The starting design was a 94-residue helical minibinder, set against a GNAT-family acetyltransferase from Megamonas, or possibly one domain of it.

Target sequence: MNIVYSQEKNFTAEALLDFFTKSGNPDAKYGEALVKAMNNSTVIHAWDKDADEIAALISVIDDGATTAYIRYLIVAPNYRGKGINDELIAQVKAKYADYPFVYAFAPDDFHASFFTKLGFNVIDNMKVLAR

Starting binder sequence: SALTPEEASQAHARLQELLEEVRQRNGLSEEQIEAAFDRLFDAIFDGYTEEEVLQVLDDFLRENGDEDDPEDQEDAAEMKRLLRQFTHTFEDWQ

Backbone model:
């Protein structure tokens, strides 16, 4: 296993959708809309050079200046337990170090602890609203 | 099965309570429990298997608990149930 990290978007639509499917992420069902979303996002991917495949990725929706939102952090099953997600988060933290607003959404305290262990803070008096 | 958001928050608080009971019963420091909590969640978030996560707990309890104490045994069993749920819930979330 030989993992390299890249921000270059040289993956095919097929490879991206296959990665989401094999990782069990239901957003694979959005097909070309997901591909468009990823092409319009900042994506850092972990590439297995030996297997020639995507091992993991983190995607960030950002405005290029002040605000970033971590949308996906996915590690394919065969690549888990190797510190890849920690490295992806570290690279996002470095890339957005000068941004005043870097957000992640967690559905509960357990998932929030993943981010707080990596230096994020909980915002206690705000609500997330969706339609 | 994966936990709902509310169940996951309750389970998170419950695990903290159980580790605190083990701490007080065995005379451990707050730092030792914080480290144990960190190791367990680091293993989950690194994508360790359920079996590997449970082994982290077993190693901690063997080193710091009392294997013959029924209360430590009861707390260990409950912590294992929670850790299995966390591991599955995190896999499902990714």
């Amino acid at each position: 296993m030989n993992i390299v990290y890249s921000q270059e978007k040289n993956f095919t639509a097929e490879a991206l959708l296959d990665f989401f499917t094999k990782s069990g992420n239901p957003d694979a069902k959005y097909g070309e809309a997901l591909v468009k979303a990823m092409n319009n996002s900042t994506v850092i991917h972990a590439w297995d050079k030996d297997a020639d495949e995507i091992a993991a990725l983190i995607s960030v929706i950002d405005d290029g200046a002040t605000t970033a939102y971590i949308r996906y952090l996915i590690v394919a099953p065969n690549y888990r337990g190797k510190g890849i997600n920690d490295e992806l988060i570290a690279q996002v933290k470095a890339k957005y170090a000068d941004y005043p607003f870097v957000y992640a959404f967690a559905p509960d305290d357990f998932h929030a602890s993943f981010f707080t262990k990596l230096g994020f803070n909980v915002i206690d008096n705000m609500k997330v609203l969706a339609r | 099965s994966a936990l709902t958001p509310e169940e996951a928050s309750q389970a998170h608080a419950r695990l903290q309570e159980l580790l605190e009971e083990v701490r007080q019963r065995n005379g451990l420091s707050e730092e030792q429990i914080e480290a144990a909590f960190d190791r367990l969640f680091d293993a989950i978030f690194d994508g360790y298997t359920e079996e590997e996560v449970l082994q982290v707990l077993d190693d901690f309890l063997r080193e710091n608990g009392d294997e013959d104490d029924p209360e430590d045994q009861e707390d260990a069993a409950e912590m294992k149930r929670l850790l299995r749920q966390f591991t599955h819930t995190f896999e499902d979330w990714q």

The binder surrounded target Phe110 with His12 from helix 1, Phe41, Ile44 and Phe45 from helix 2, and Phe86, Thr89 and Phe90 from helix 4. Nearby, its Asp38 and Asp42 formed salt bridges with target Lys117, and its Trp93 lay against target Pro107, His111 and Phe115.

All structures and binding outcomes here came from computation, not experiment. Each mutant was made from and compared with the reference, meaning the best binder so far.

## Mutant 1: H12F+F86W

H12F+F86W ranked far lower than the starting design. Both original residues touched target Phe110, and binder His12 also met target Asp109. The mutant could not be placed reliably, perhaps because two larger rings crowded the space around Phe110.

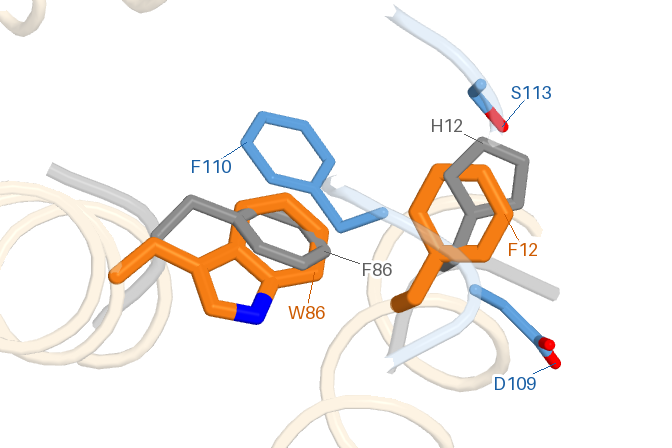
H12F+F86W near target Asp109, Phe110 and Ser113, with old side chains gray, new ones orange and target residues blue. Only one of the repeated predictions is pictured each time, with dashes for its possible hydrogen bonds; the discussion ignores those that don't recur across predictions.

## Mutant 2: Q16K+F45R

Q16K+F45R was predicted to diminish binding sharply. Binder Gln16 had no stable contact, but Phe45 lay against target Phe110, Ser113, Phe114 and Lys117 and made a backbone hydrogen bond to Asn85. No dependable pose emerged, plausibly because charged arginine suited this largely nonpolar patch poorly.

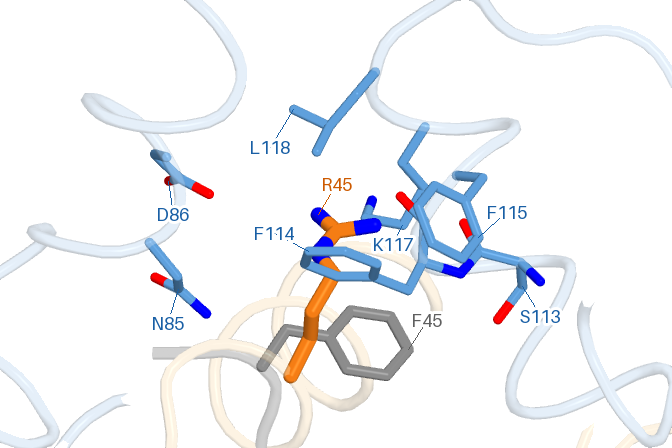
F45R overlaid on the earlier pose, near target Asn85, Ser113, Phe114 and Lys117.

## Mutant 3: P5A+Y48L

P5A+Y48L was predicted to be harmless, but was not kept. In binder helix 1, Ala5 touched target Asp108 where proline had touched Pro107. In a binder loop, Leu48 preserved tyrosine's contact with target Gly81, suggesting some tolerance at these edges.

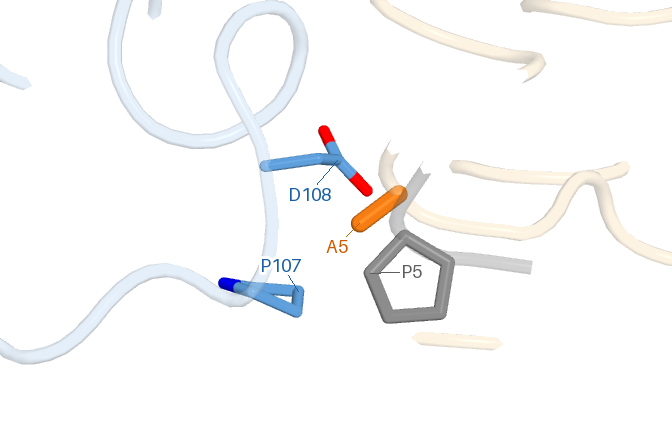
P5A beside target Pro107 and Asp108.

## Mutant 4: H12N+F45A

A large loss of affinity was expected for H12N+F45A. Both mutations removed rings that had touched target Phe110, and the binder's placement became uncertain. Alanine's methyl group probably could not fill the space left by binder Phe45.

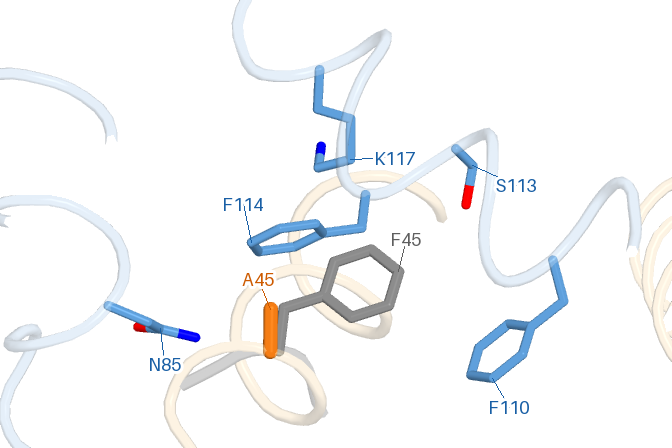
F45A overlaid on the earlier pose, near target Phe110, Phe114 and Lys117.

## Mutant 5: F86V+F90L

F86V+F90L ranked lower. Two helix 4 rings that had met target Phe110 became smaller aliphatic groups, and no convincing complex resulted. Hydrophobic character alone was apparently insufficient when both shrank together.

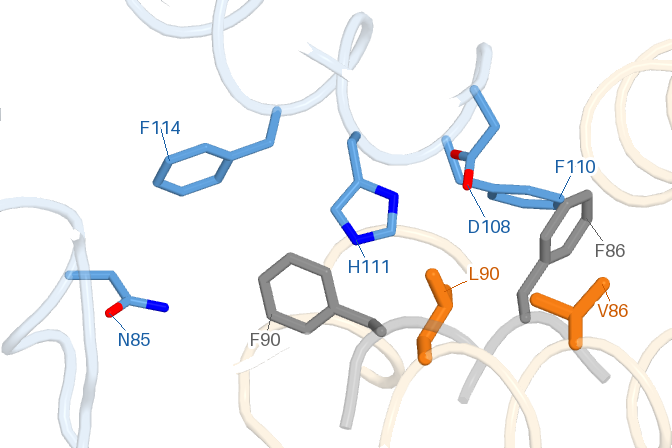
F86V+F90L near target Phe110, His111 and Phe114.

## Mutant 6: F45L+F86V

F45L+F86V was predicted to be harmful. It trimmed the side chains that helices 2 and 4 had presented to target Phe110. Looser packing was a possible cause, though the new pose was too uncertain to show it.

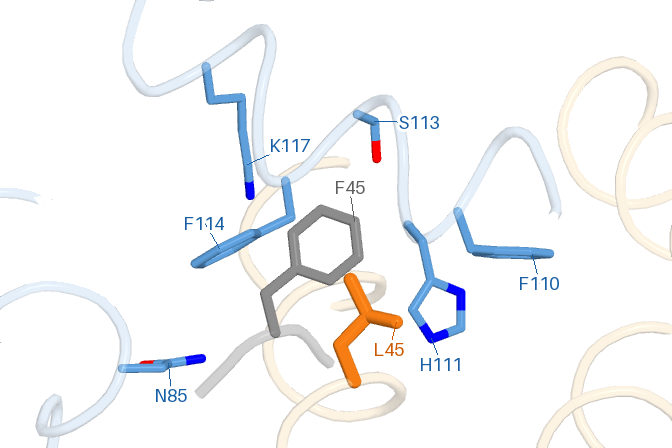
F45L near target Phe110, Ser113, Phe114 and Lys117.

## Mutant 7: I44N+F45M

I44N+F45M was expected to reduce affinity greatly. These helix 2 neighbors had both covered target Phe110, and the mutant found no well-defined position. Polar asparagine beside flexible methionine may have replaced a firm, greasy surface poorly.

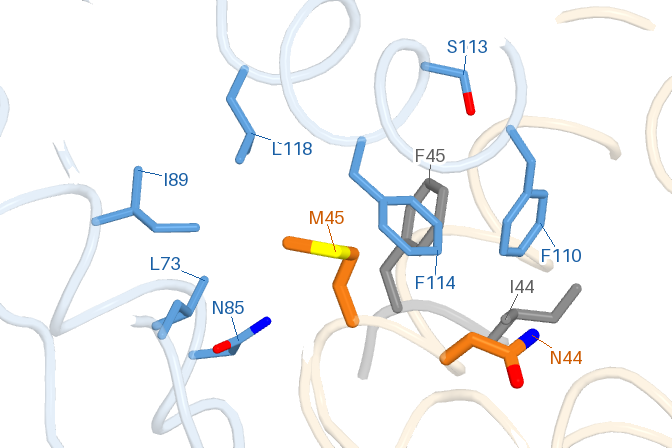
I44N+F45M near target Asn85, Phe110 and Phe114.

## Mutant 8: D38P+E91P

With D38P+E91P, the design ranked far lower. Binder Asp38 had paired with target Lys117, while Glu91 only grazed target Arg80. Proline lacks both the charge and a backbone amide hydrogen, so a lost salt bridge and distortion of helices 2 and 4 could explain why no reliable pose remained.

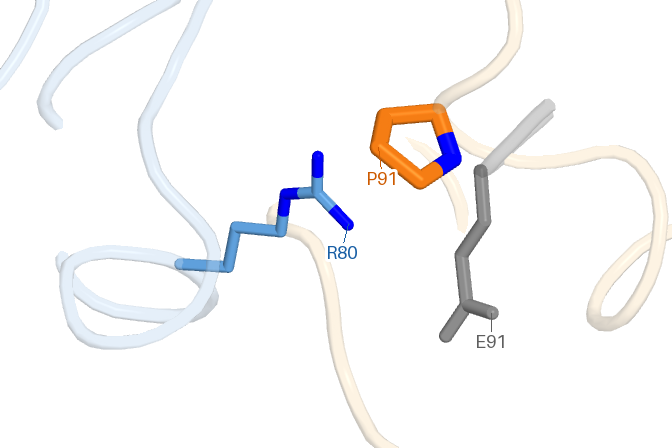
E91P overlaid on the earlier pose, near target Arg80.

## Mutant 9: P5F+F86D

P5F+F86D was predicted to be very harmful. Binder Pro5 had rested on target Pro107, and binder Phe86 on target Phe110. The new contacts were unresolved, but burying a carboxylate beside an aromatic ring was probably costly, and extra bulk at position 5 may have contributed.

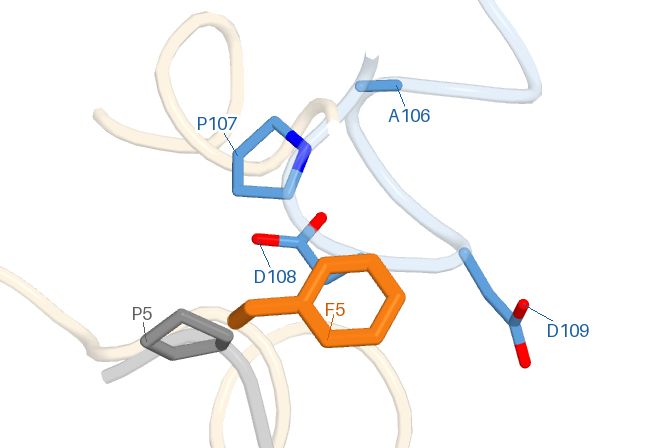
P5F overlaid on the earlier pose, near target Pro107, Asp108 and Asp109.

## Mutant 10: S9K+F86L

S9K+F86L ranked higher and became the reference. In helix 1, Ser9 had hydrogen-bonded to the backbone of target Asp109, which Lys9 merely brushed, and binder Ala8 lost its contact with target Asp108. Binder Leu86 still met target Phe110. Leucine may have fitted better than phenylalanine, but the contacts did not explain the gain.

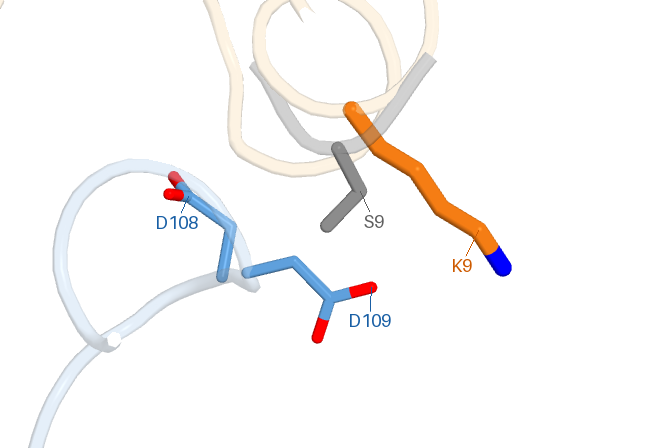
S9K beside target Asp108 and Asp109.

## Mutant 11: D38N+F90V

Against the new reference, D38N+F90V was predicted to diminish binding severely. Asparagine removed a charge that had paired with target Lys117, and valine replaced a ring that had reached target Phe110 and Phe114. Either loss could have left the complex ill-defined.

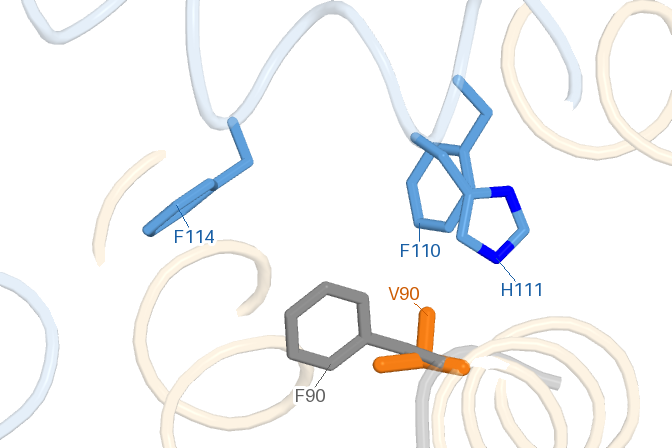
F90V near target Phe110, His111 and Phe114.

## Mutant 12: F45M+F90H

F45M+F90H ranked much lower. Both binder phenylalanines had contacted target Phe110 and Phe114, and without them the placement was doubtful. A flexible chain and a smaller, more polar ring presumably matched this aromatic pair less well.

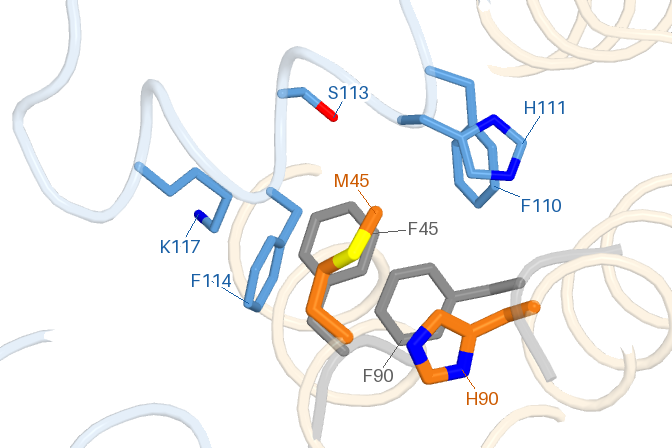
F45M+F90H overlaid on the earlier pose, near target Phe110, His111 and Phe114.

## Mutant 13: K9T+F41L

K9T+F41L was expected to enhance affinity and was carried forward. Binder Thr9 restored the hydrogen bond to the backbone of target Asp109, and Ala8 regained target Asp108. In helix 2, Leu41 kept phenylalanine's contacts with target Phe110 and Lys117. Threonine's serine-like hydroxyl offered a likely explanation, although neither mutation was tested alone.

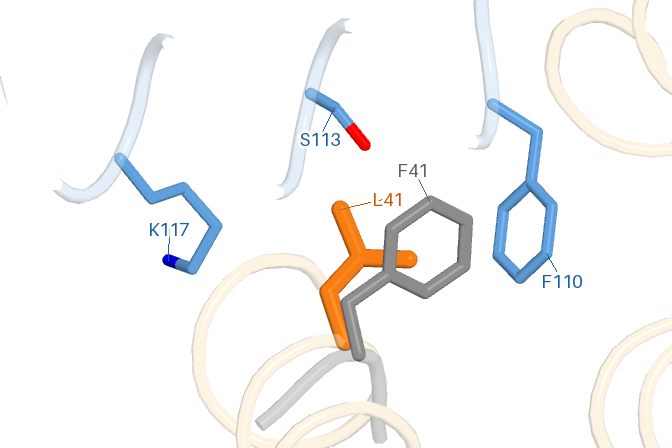
F41L beside target Phe110, Ser113 and Lys117.

## Mutant 14: F90W+E91N

F90W+E91N was predicted to boost binding, and this mutant became the reference. Binder Trp90 retained target Phe110 and Phe114 and added His111, while Asn91, like glutamate before it, only skimmed target Arg80. Binder Asp38 also gained a backbone hydrogen bond to target Lys117. The broader indole may have covered the aromatic patch more fully, though its effect was not isolated.

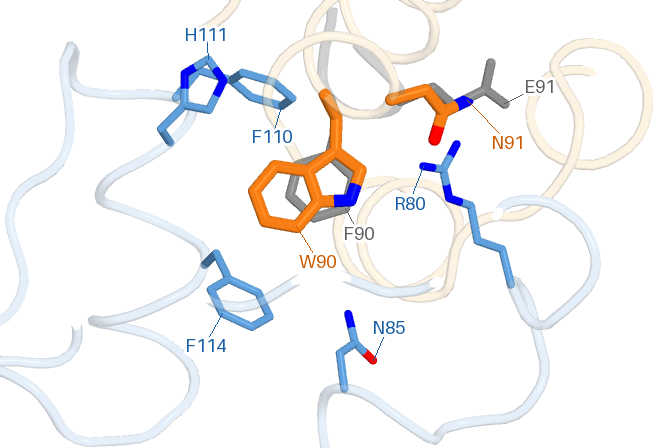
F90W+E91N near target Arg80, Phe110, His111 and Phe114.

## Mutant 15: D42Y+L86T

D42Y+L86T was expected to reduce affinity. Binder Tyr42 still touched target Lys117, but the salt bridge was gone, as was the backbone hydrogen bond from binder Asp38. Thr86 stayed against target Phe110, offering a smaller, more polar surface than leucine. These changes seemingly outweighed an added contact between binder Asp46 and target Gly81.

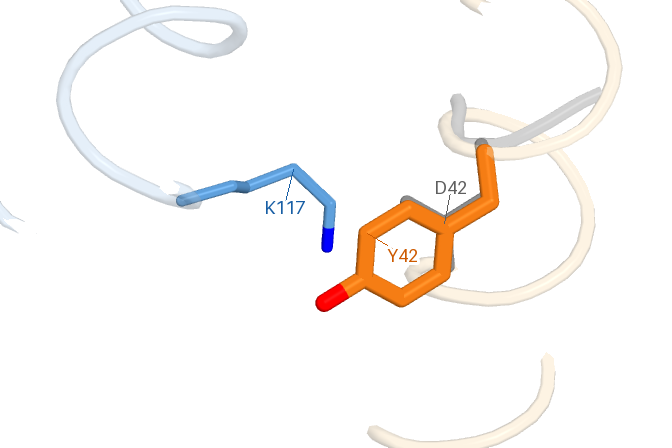
D42Y beside target Lys117.

## Mutant 16: H12Y+D75A

H12Y+D75A ranked about level with the reference and was not kept. Binder His12 by now touched only target Phe110, whereas Tyr12 also reached Asp109 and Ser113. Position 75, in helix 4, had no stable target contact either way. Binder Asp38 lost its backbone hydrogen bond to target Lys117.

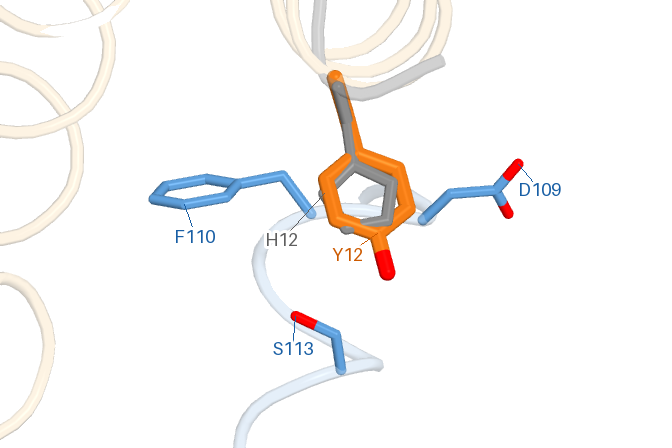
H12Y beside target Asp109, Phe110 and Ser113.

## Mutant 17: L54N+E67L

L54N+E67L was predicted to be harmless, and the reference stood. Neither position 54 in helix 3 nor position 67 in a loop engaged the target consistently before or after, which probably explained why such different chemistry mattered little.

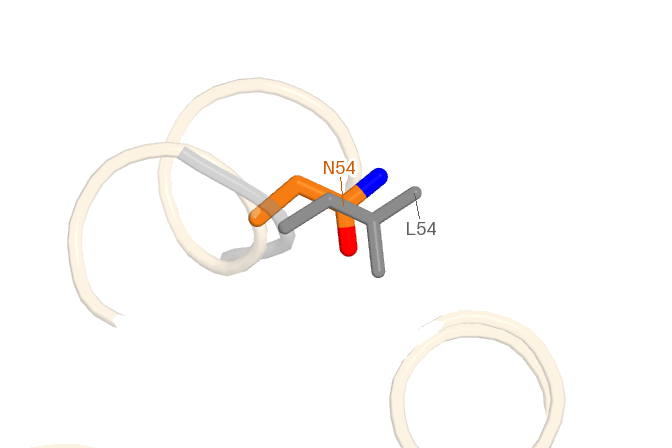
L54N, with no target residue close enough to draw.

## Mutant 18: H12Y+E71D

H12Y+E71D left predicted binding essentially unchanged and was not adopted. Tyr12 again added target Asp109 and Ser113, while position 71 in helix 4 remained without a stable partner. This time binder Asp38 kept its hydrogen bond, suggesting that tyrosine's extra contacts simply added little.

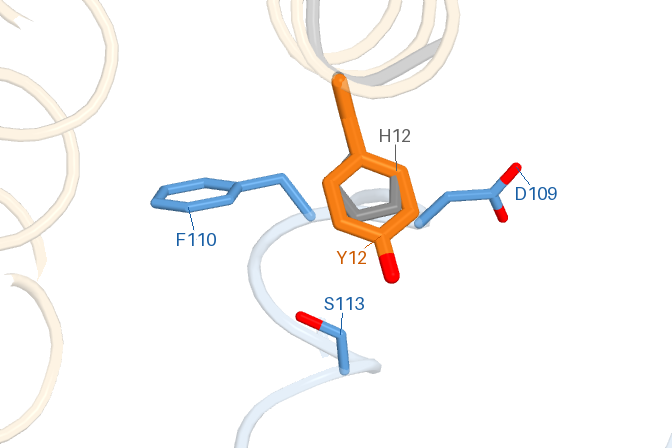
H12Y near target Asp109, Phe110 and Ser113.

## What this target wants from a binder

The best design was mutant 14, which carried S9T+F41L+F86L+F90W+E91N relative to the start. It ranked far higher than the starting design, with a confidently predicted interface.

Final binder sequence: SALTPEEATQAHARLQELLEEVRQRNGLSEEQIEAAFDRLLDAIFDGYTEEEVLQVLDDFLRENGDEDDPEDQEDAAEMKRLLRQLTHTWNDWQ

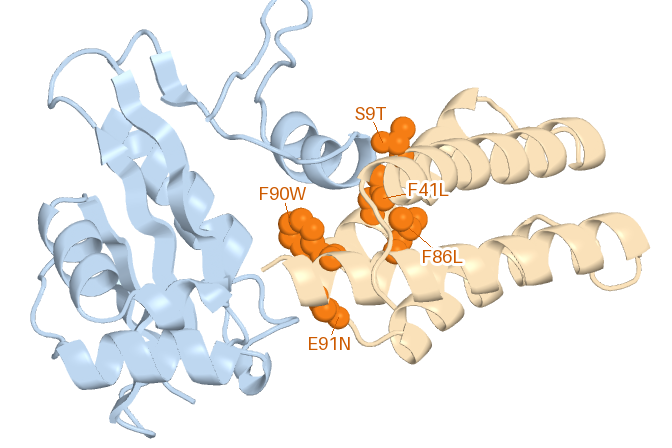
The final complex, with the target pale blue, the binder pale orange and side chains that differ from the start as orange spheres.

The predictions favored a well-fitted hydrophobic surface around target Phe110 and Phe114. On the binder, that meant phenylalanine at 45, a large aromatic at 90 and aliphatic residues at 41, 44 and 86, flanked by Trp93, which was never varied. At the rim, they favored a small hydroxyl side chain at 9 for the backbone of target Asp109, and aspartates at 38 and 42 for target Lys117.

They disfavored replacing binder Phe45, shrinking position 90, putting polar groups at 44 or 86, removing the rim charges, or introducing prolines into helices 2 and 4. At 86, leucine was the only replacement found in a higher-ranking mutant. Because mutations always came in pairs, these preferences for individual positions remained inferences.